Biochemist: How does a small protein grip a surface where greasy side chains lie among charged ones, without stranding a polar group away from water? That is the problem posed by the flagellar protein FlgN from a Spirochaetaceae bacterium, and we start from a 70-residue helical minibinder.

Target: MSPPAGEGHQRRVALLRKLKDTLQAQRDRLARYLTLLERQEATIRGGDVDGIVRLAELETGLLREIGAIQKVLGPLEQLYAEFYPDGEFQIPPLRKAVSELHNSVVRRNRGNRDLLRARLDRVRGELETARSHSGPRSLYADSEPSIIDIST

Starting binder: DELFDEVSELYERGRDLFERRGDDDYEELIEDYSDRAREFFEEAEDDPEVRYFLILLIADFRQFAFFAFF

Here is the predicted structure of the unmutated complex.
């Protein structure tokens, strides 16, 4: 039930080490994800559709890893609040780093979505121009002088 | 296009399930959605509008999933 005082100290140290290592892993994953999003931005600007898909697959893999780490972090942080109610000096900087990376990822992903939207809109505009040029060409490009001549 | 409708329906179903559950099976949902979207992307190889639309949907889904983890 209650551990001996020395064993309780060892458990507190082990918890702190595991939480620290887990936060560092999440920081590293988020940093890698941000790097992929930066490469994705360049790939979208370059119009390399196959490259966009390849990078998107790598993003999905990292997203799964980030999610898995996040599931472990919840319980660890709950125990940390119990064992270190006054806090500890190593954890707050790591939490801040993770939080800042998370915000950067959100902003970059939103920017990449906007670039993709712009690409889609441009392609749609080109398709409408092509349809107008090829389809009803006699209606738009040529005034209907042939019909008027036939009528006369 | 029928492909647009099928992918859009898949996206809406995934989003609805995510919003109602937001639970432990989200990783599997991401993988299933990504696999299905990849199949549609390959079918749309010669249609640039469909390809960019699918890529945009994939990006939206991942953004939504990322927020759910945090």
């Amino acid at each position: 039930m209650s551990p001996p005082a020395g064993e309780g100290h060892q458990r507190r140290v082990a918890l702190l080490r595991k939480l620290k290592d887990t936060l560092q892993a999440q920081r590293d994953r988020l940093a890698r994800y941000l790097t992929l999003l930066e490469r994705q931005e360049a790939t979208i600007r370059g119009g390399d559709v196959d490259g966009i898909v390849r990078l998107a697959e790598l993003e999905t893999g990292l997203l799964r890893e980030i999610g898995a780490i996040q599931k472990v972090l919840g319980p660890l942080e709950q125990l940390y609040a119990e064992f270190y109610p006054d806090g500890e000096f190593q954890i707050p900087p790591l939490r801040k780093a993770v939080s800042e990376l998370h915000n950067s990822v959100v902003r970059r992903n939103r920017g990449n979505r906007d670039l993709l939207r712009a690409r889609l809109d441009r392609v749609r505009g080109e398709l409408e121009t092509a349809r107008s040029h090829s389809g009803p060409r006699s209606l738009y490009a040529d005034s209907e002088p042939s019909i008027i001549d036939i009528s006369t | 296009d029928e492909l647009f409708d099928e992918v859009s329906e898949l996206y809406e179903r995934g989003r609805d399930l995510f919003e109602r559950r937001g639970d432990d099976d989200y990783e599997e949902l991401i993988e299933d959605y990504s696999d299905r979207a990849r199949e549609f992307f390959e079918e749309a190889e010669d249609d640039p509008e469909v390809r960019y639309f699918l890529i945009l949907l994939i990006a939206d889904f991942r953004q939504f999933a990322f927020f759910a983890f945090f």

Structural biologist: None of these binders has been made or assayed, so every structure and binding effect is a prediction. Each candidate is compared with the template, the best design up to that point.

Biochemist: Does the F70Y variant lose affinity for the target?

Structural biologist: Yes, predicted affinity is lost. Binder Phe70, at the chain's end, rests against target Ile66, Gln70 and His102. With tyrosine there is no reliable pose to inspect. The added hydroxyl may be hard to accommodate, but that is an inference. The template stays.

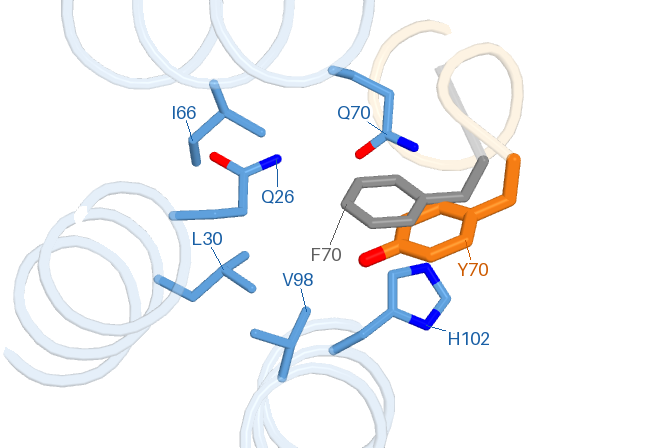
F70Y near target Ile66, Gln70 and His102, with the old side chain gray, the new one orange and target residues blue. In every panel, a dashed line is a polar contact in that particular model; the text follows the consensus of the predictions, so the two can differ.

Biochemist: Tell me plainly whether Y52M/A59Q helps or harms binding.

Structural biologist: It harms predicted binding, so we keep the template. In the binder's third helix, Tyr52 spans target Val49, Leu116, Arg119, Leu120 and Val123, while Ala59 meets target Arg113. The candidate cannot be placed with confidence. Losing a broad ring could matter, as could crowding from glutamine; the pair doesn't separate them.

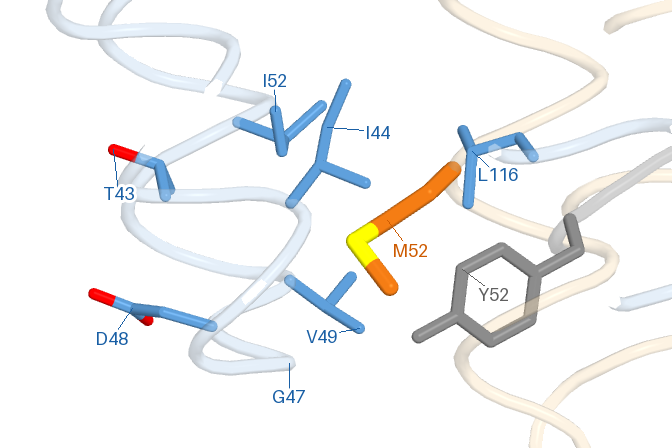
Y52M with target Val49, Ile52 and Leu116.

Biochemist: What happens to binding if we go with A65M/F66M?

Structural biologist: It improves in the prediction, and this becomes the template. Both sit late in the third helix. Binder Met65 touches target Leu63, as alanine did, but offers more nonpolar surface. Binder Met66 keeps phenylalanine's contacts with target Tyr33, His102 and Val105, gives up Leu30, Leu63 and Ile66, and adds a backbone hydrogen bond to His102. This comparison can't credit either replacement alone.

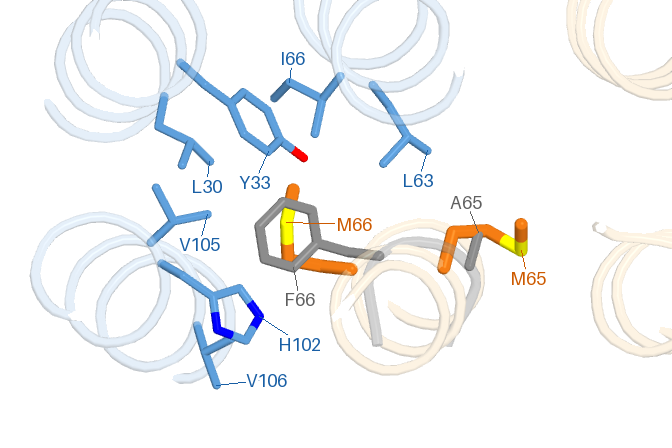
A65M/F66M with target Tyr33, Leu63, His102 and Val105.

Biochemist: Comment on whether F4Y/Q63E favours or disfavours binding.

Structural biologist: It disfavours modelled binding and is dropped. Phe4, in the binder's first helix, lies against target Tyr140, whereas tyrosine finds no stable contact. Binder Gln63 hydrogen-bonds to target Asn109 and the backbone of Val106; glutamate trades those for a salt bridge with target Arg110. The new charge pair apparently fails to repay the combined losses.

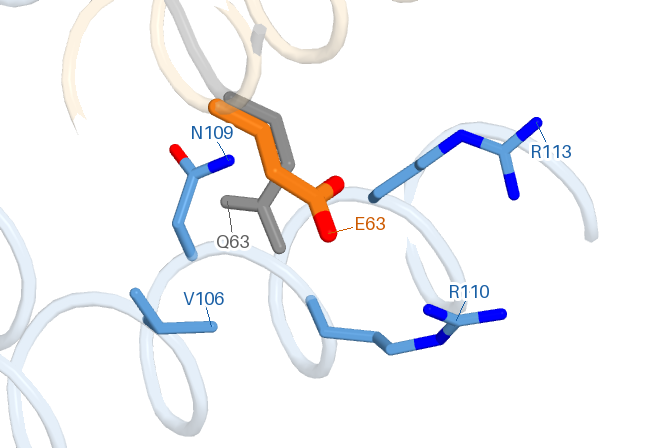
Q63E with target Val106, Asn109 and Arg110.

Biochemist: Does R62V cost affinity?

Structural biologist: Yes, computed affinity falls, and the template stands. Arg62, in the binder's third helix, forms a salt bridge with target Glu59 and leans on target Leu63. The valine candidate has no trustworthy pose. Valine lacks both the reach and the charge, and its branching suits helices poorly, so several causes are plausible.

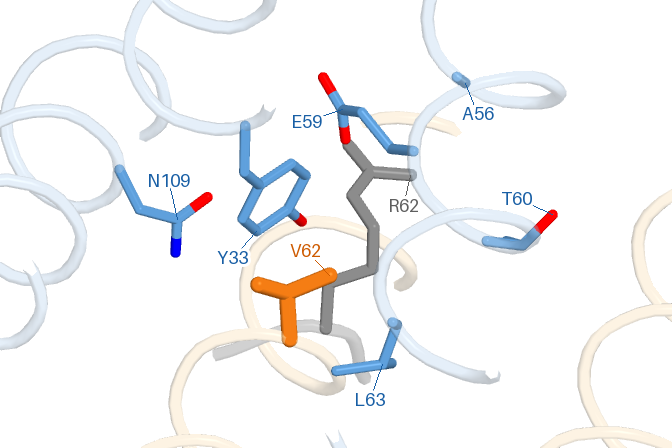
R62V with target Ala56, Glu59 and Leu63.

Biochemist: Plainly, does E27P/F70Y help or harm?

Structural biologist: It harms predicted binding severely, and we discard it. Glu27, in the binder's second helix, only grazes target Arg64 and Ala68, while binder Phe70 nestles among target Gln26, Leu30, Ile66, Gln70 and His102. No dependable complex emerges. Proline could disturb the helix, but F70Y was already unfavourable, so I can't apportion the damage.

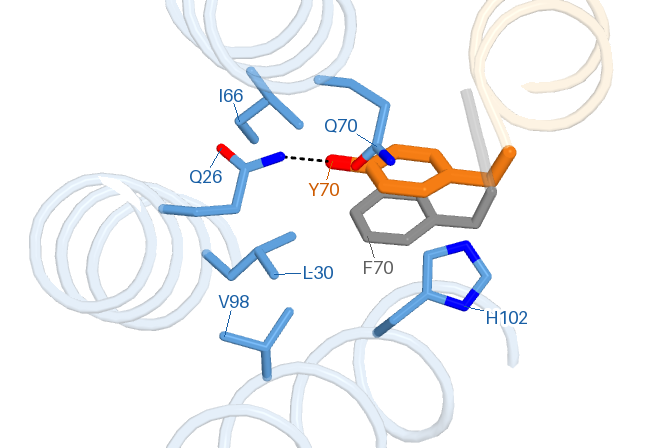
F70Y with target Gln26, Leu30, Ile66, Gln70 and His102.

Biochemist: And if we go with F53L?

Structural biologist: Binding is expected to improve, so Leu53 joins the template. In this third-helix position, phenylalanine was touching target Pro145. Leucine instead meets target Leu120 and Tyr140, bridging a helix and the loop. The smaller, more flexible side chain may fit between them better. Binder Arg62 also picks up a contact with target Thr60.

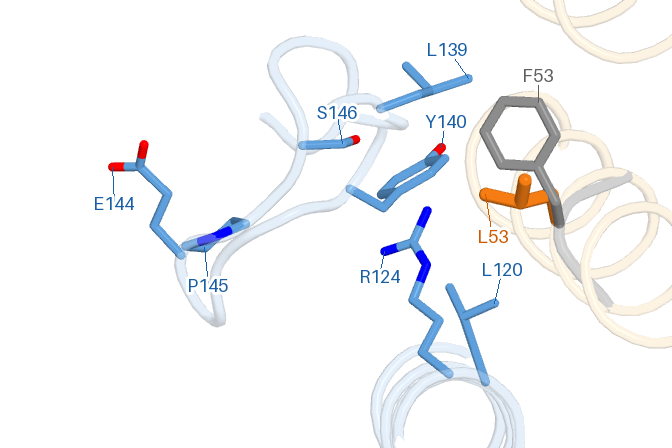
F53L with target Leu120, Tyr140 and Pro145.

Biochemist: Does F70L favour or disfavour binding?

Structural biologist: It strongly disfavours predicted binding, and we keep phenylalanine. Its ring sits against target Leu30, Ile66, His102 and their neighbours, while the leucine candidate's placement is uncertain. Taken with tyrosine, this suggests that neither greasiness nor aromaticity alone suffices: the site seems to prefer a flat ring without a polar tip.

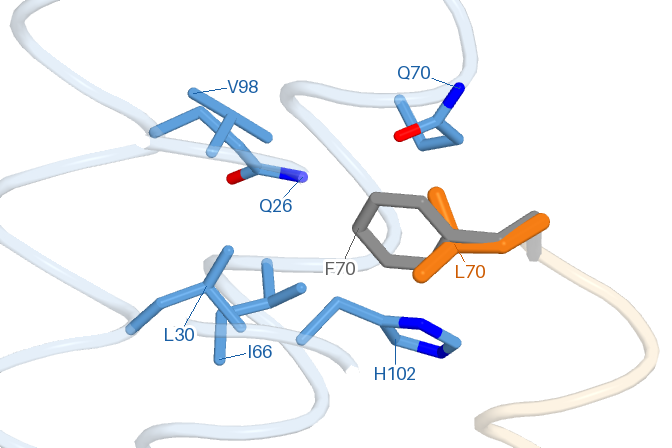
F70L with target Leu30, Ile66, Gln70 and His102.

Biochemist: Does the P48V variant lose affinity?

Structural biologist: Yes, it loses predicted affinity and is set aside. Binder Pro48 and its replacement both touch target Val123. Elsewhere, binder Ile30 gains target Leu63 and binder Phe70 gains target Val98, while binder Arg62 leaves target Thr60. These contacts don't explain the result. Proline may simply suit the start of the third helix.

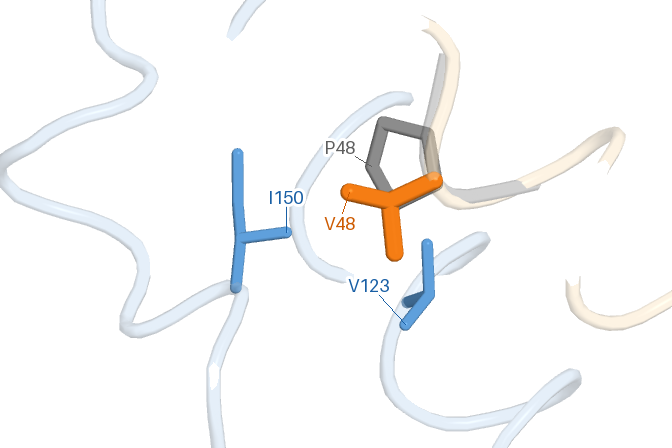
P48V with target Val123 and Ile150.

Biochemist: Tell me whether R38G/L57M helps or harms.

Structural biologist: It does great harm in the model, so neither is kept. Binder Arg38, in the second helix, pairs with target Glu57; glycine holds no lasting contact. Binder Leu57 hardly reaches target Tyr140, whereas methionine settles against target Ile147. I suspect the lost salt bridge and glycine's loosening of the helix outweigh that gain, though neither replacement appears alone.

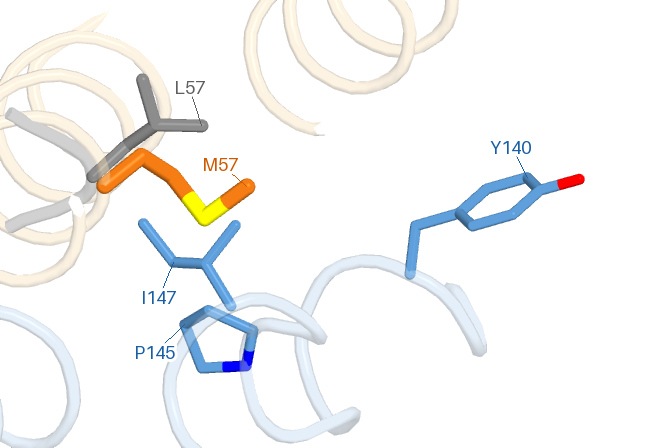
L57M with target Tyr140, Pro145 and Ile147.

Biochemist: What happens with Y11L?

Structural biologist: Predicted binding gets much weaker, and the template is unchanged. Tyr11, in the binder's first helix, lies against Leu139 and Ile147 of the target's loop. With leucine, the model can't settle on a bound arrangement. A long aromatic side chain may support that loop in a way the shorter one cannot.

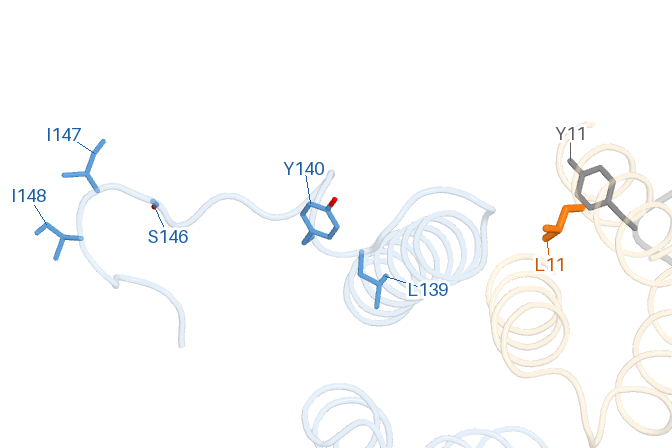
Y11L with target Leu139, Tyr140 and Ile147.

Biochemist: Is F4V favourable or unfavourable for binding?

Structural biologist: Unfavourable, by the prediction, so Phe4 stays. In this template the binder's ring rests on target Arg137, and valine makes no persistent contact, perhaps for lack of reach. Further off, binder Phe41 loses target Val49, while binder Arg62 gains a hydrogen bond to the backbone of target Ala56.

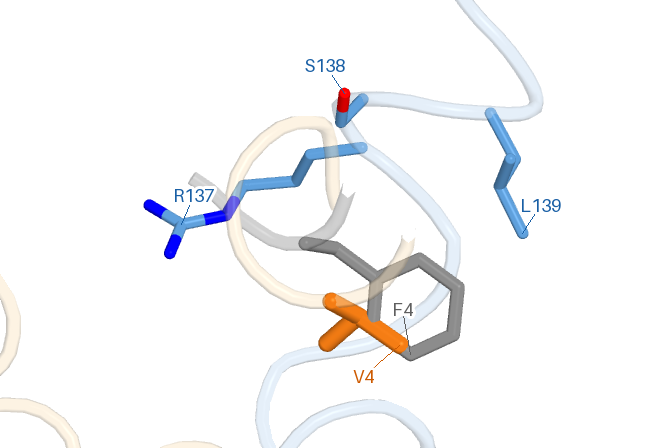
F4V with target Arg137, Ser138 and Leu139.

Biochemist: On the present template, does F70Y lose affinity?

Structural biologist: Yes, the predicted loss is large, and we pass it over. Binder Phe70's contacts around target Leu30, Ile66 and His102 give way to an unresolved pose. So tyrosine fares poorly on its own both here and in the starting design.

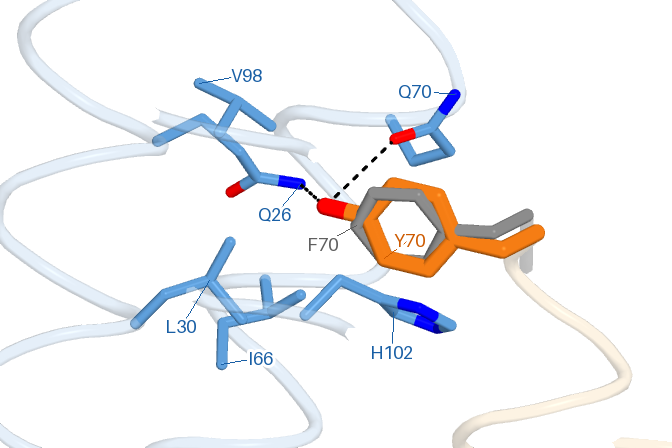
F70Y with target Leu30, Ile66, Val98 and His102.

Biochemist: Help or harm from F4H?

Structural biologist: Harm to computed binding, so it isn't adopted. Histidine fails to keep binder Phe4's contact with target Arg137, and binder Arg62 slips off target Thr60. Tyrosine, valine and histidine all lose steady contact here, which suggests the position wants both size and a nonpolar ring.

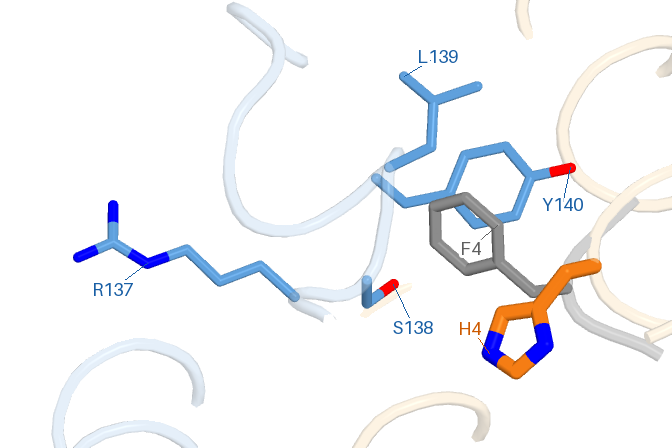
F4H with target Arg137, Leu139 and Tyr140.

Biochemist: What if we go with R51A/F69R?

Structural biologist: Modelled binding gets far weaker, and the template holds. Binder Arg51 forms a salt bridge with target Asp50, and binder Phe69 covers target Leu63, Ile66 and Gly67. The candidate has no credible pose. It removes a matched charge near one end of the third helix and puts a charge over a greasy patch at the other; either could be costly.

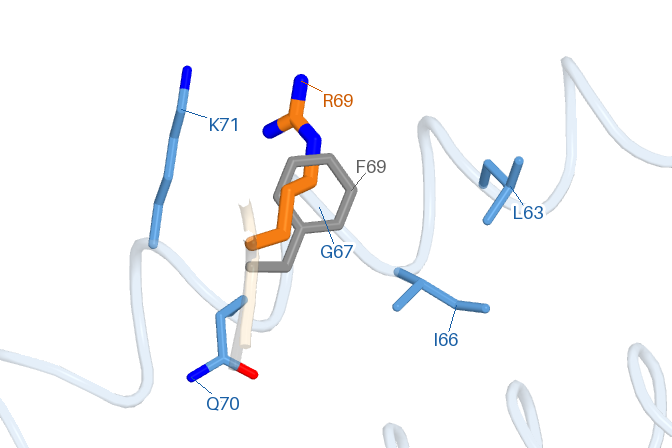
F69R with target Leu63, Ile66 and Gly67.

Biochemist: Comment on whether M66F favours or disfavours binding.

Structural biologist: It favours predicted binding and becomes the template. Binder Met66 was touching target Tyr33, Leu63, Ile66 and Val105, with a backbone hydrogen bond to His102. Phenylalanine packs against target Leu63, His102, Val105 and Val106, and its rigid ring may fill that space better. Binder Ile55 and Leu56 also gain target Val49 and Leu116, respectively, although binder Gln63 loses target Val106. This reversal hints that A65M drove the earlier paired gain, but Leu53 has arrived since.

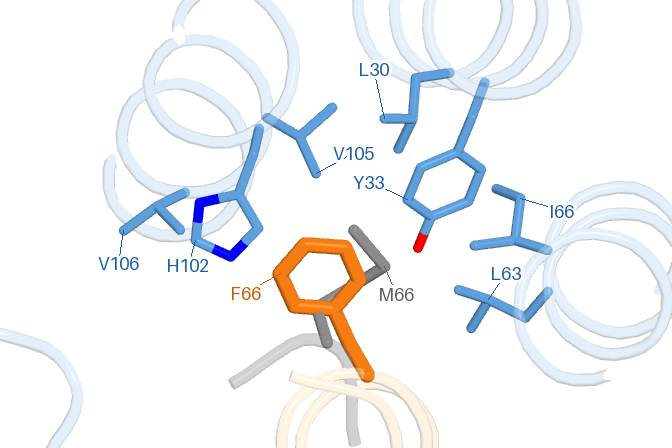
M66F with target Leu63, His102, Val105 and Val106.

Biochemist: Does the R62V/F69V variant lose affinity?

Structural biologist: Yes, a great deal in the prediction, and it is rejected. Binder Arg62 pairs with target Glu59 and touches Ala56 and Leu63, while binder Phe69 lies over target Leu63 and Gly67. With valines, the binding geometry is undetermined. R62V was unfavourable alone, so F69V's share is unknown.

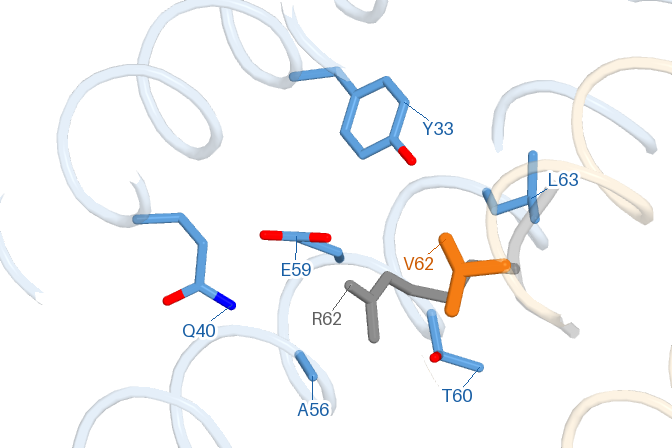
R62V with target Ala56, Glu59 and Leu63.

Biochemist: Which design comes out best?

Structural biologist: The one carrying F53L/A65M, with Phe66 restored. Its predicted binding is far better than the starting design's, and its interface is modelled with confidence.

Final binder: DELFDEVSELYERGRDLFERRGDDDYEELIEDYSDRAREFFEEAEDDPEVRYLLILLIADFRQFMFFAFF

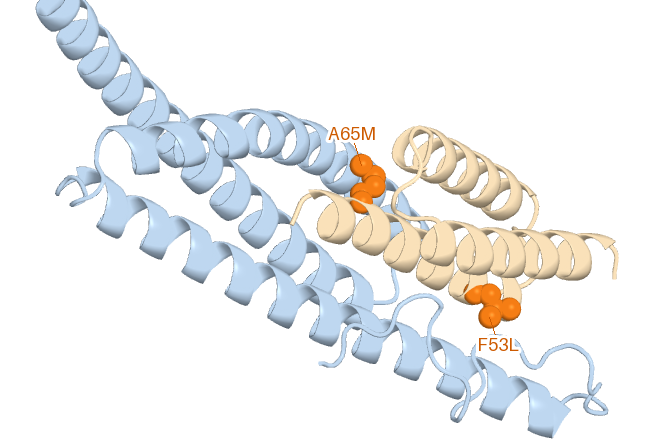
The final complex, with the target pale blue, the binder pale orange and the side chains that differ from the start as orange spheres.

Biochemist: What does this target want from a binder?

Structural biologist: The predictions favour a largely nonpolar third helix flanked by matched charges. Binder Tyr52, Ile55 and Leu56 cover the region around target Val49, Leu116 and Leu120, with leucine preferred to phenylalanine at binder position 53. Binder Met65, Phe66 and Phe69 surround target Leu63, and Phe70 supplies an unsubstituted ring beside target Ile66 and His102. Binder Phe4 and Tyr11 offer aromatic surfaces to the target's loop, though Phe4's partners shift between models.

Binder Arg38, Arg51 and Arg62 pair with target Glu57, Asp50 and Glu59, respectively, and binder Gln63 hydrogen-bonds to target Asn109. Of these, only Arg62 was replaced alone, so its evidence is firmest. The predictions favour keeping the binder's Pro48, and avoiding smaller or more polar substitutes at its positions 4 and 70, leucine at 11 and valine at 62. They also caution against glycine or proline within a helix and charge over a greasy patch, though those lessons rest on paired replacements.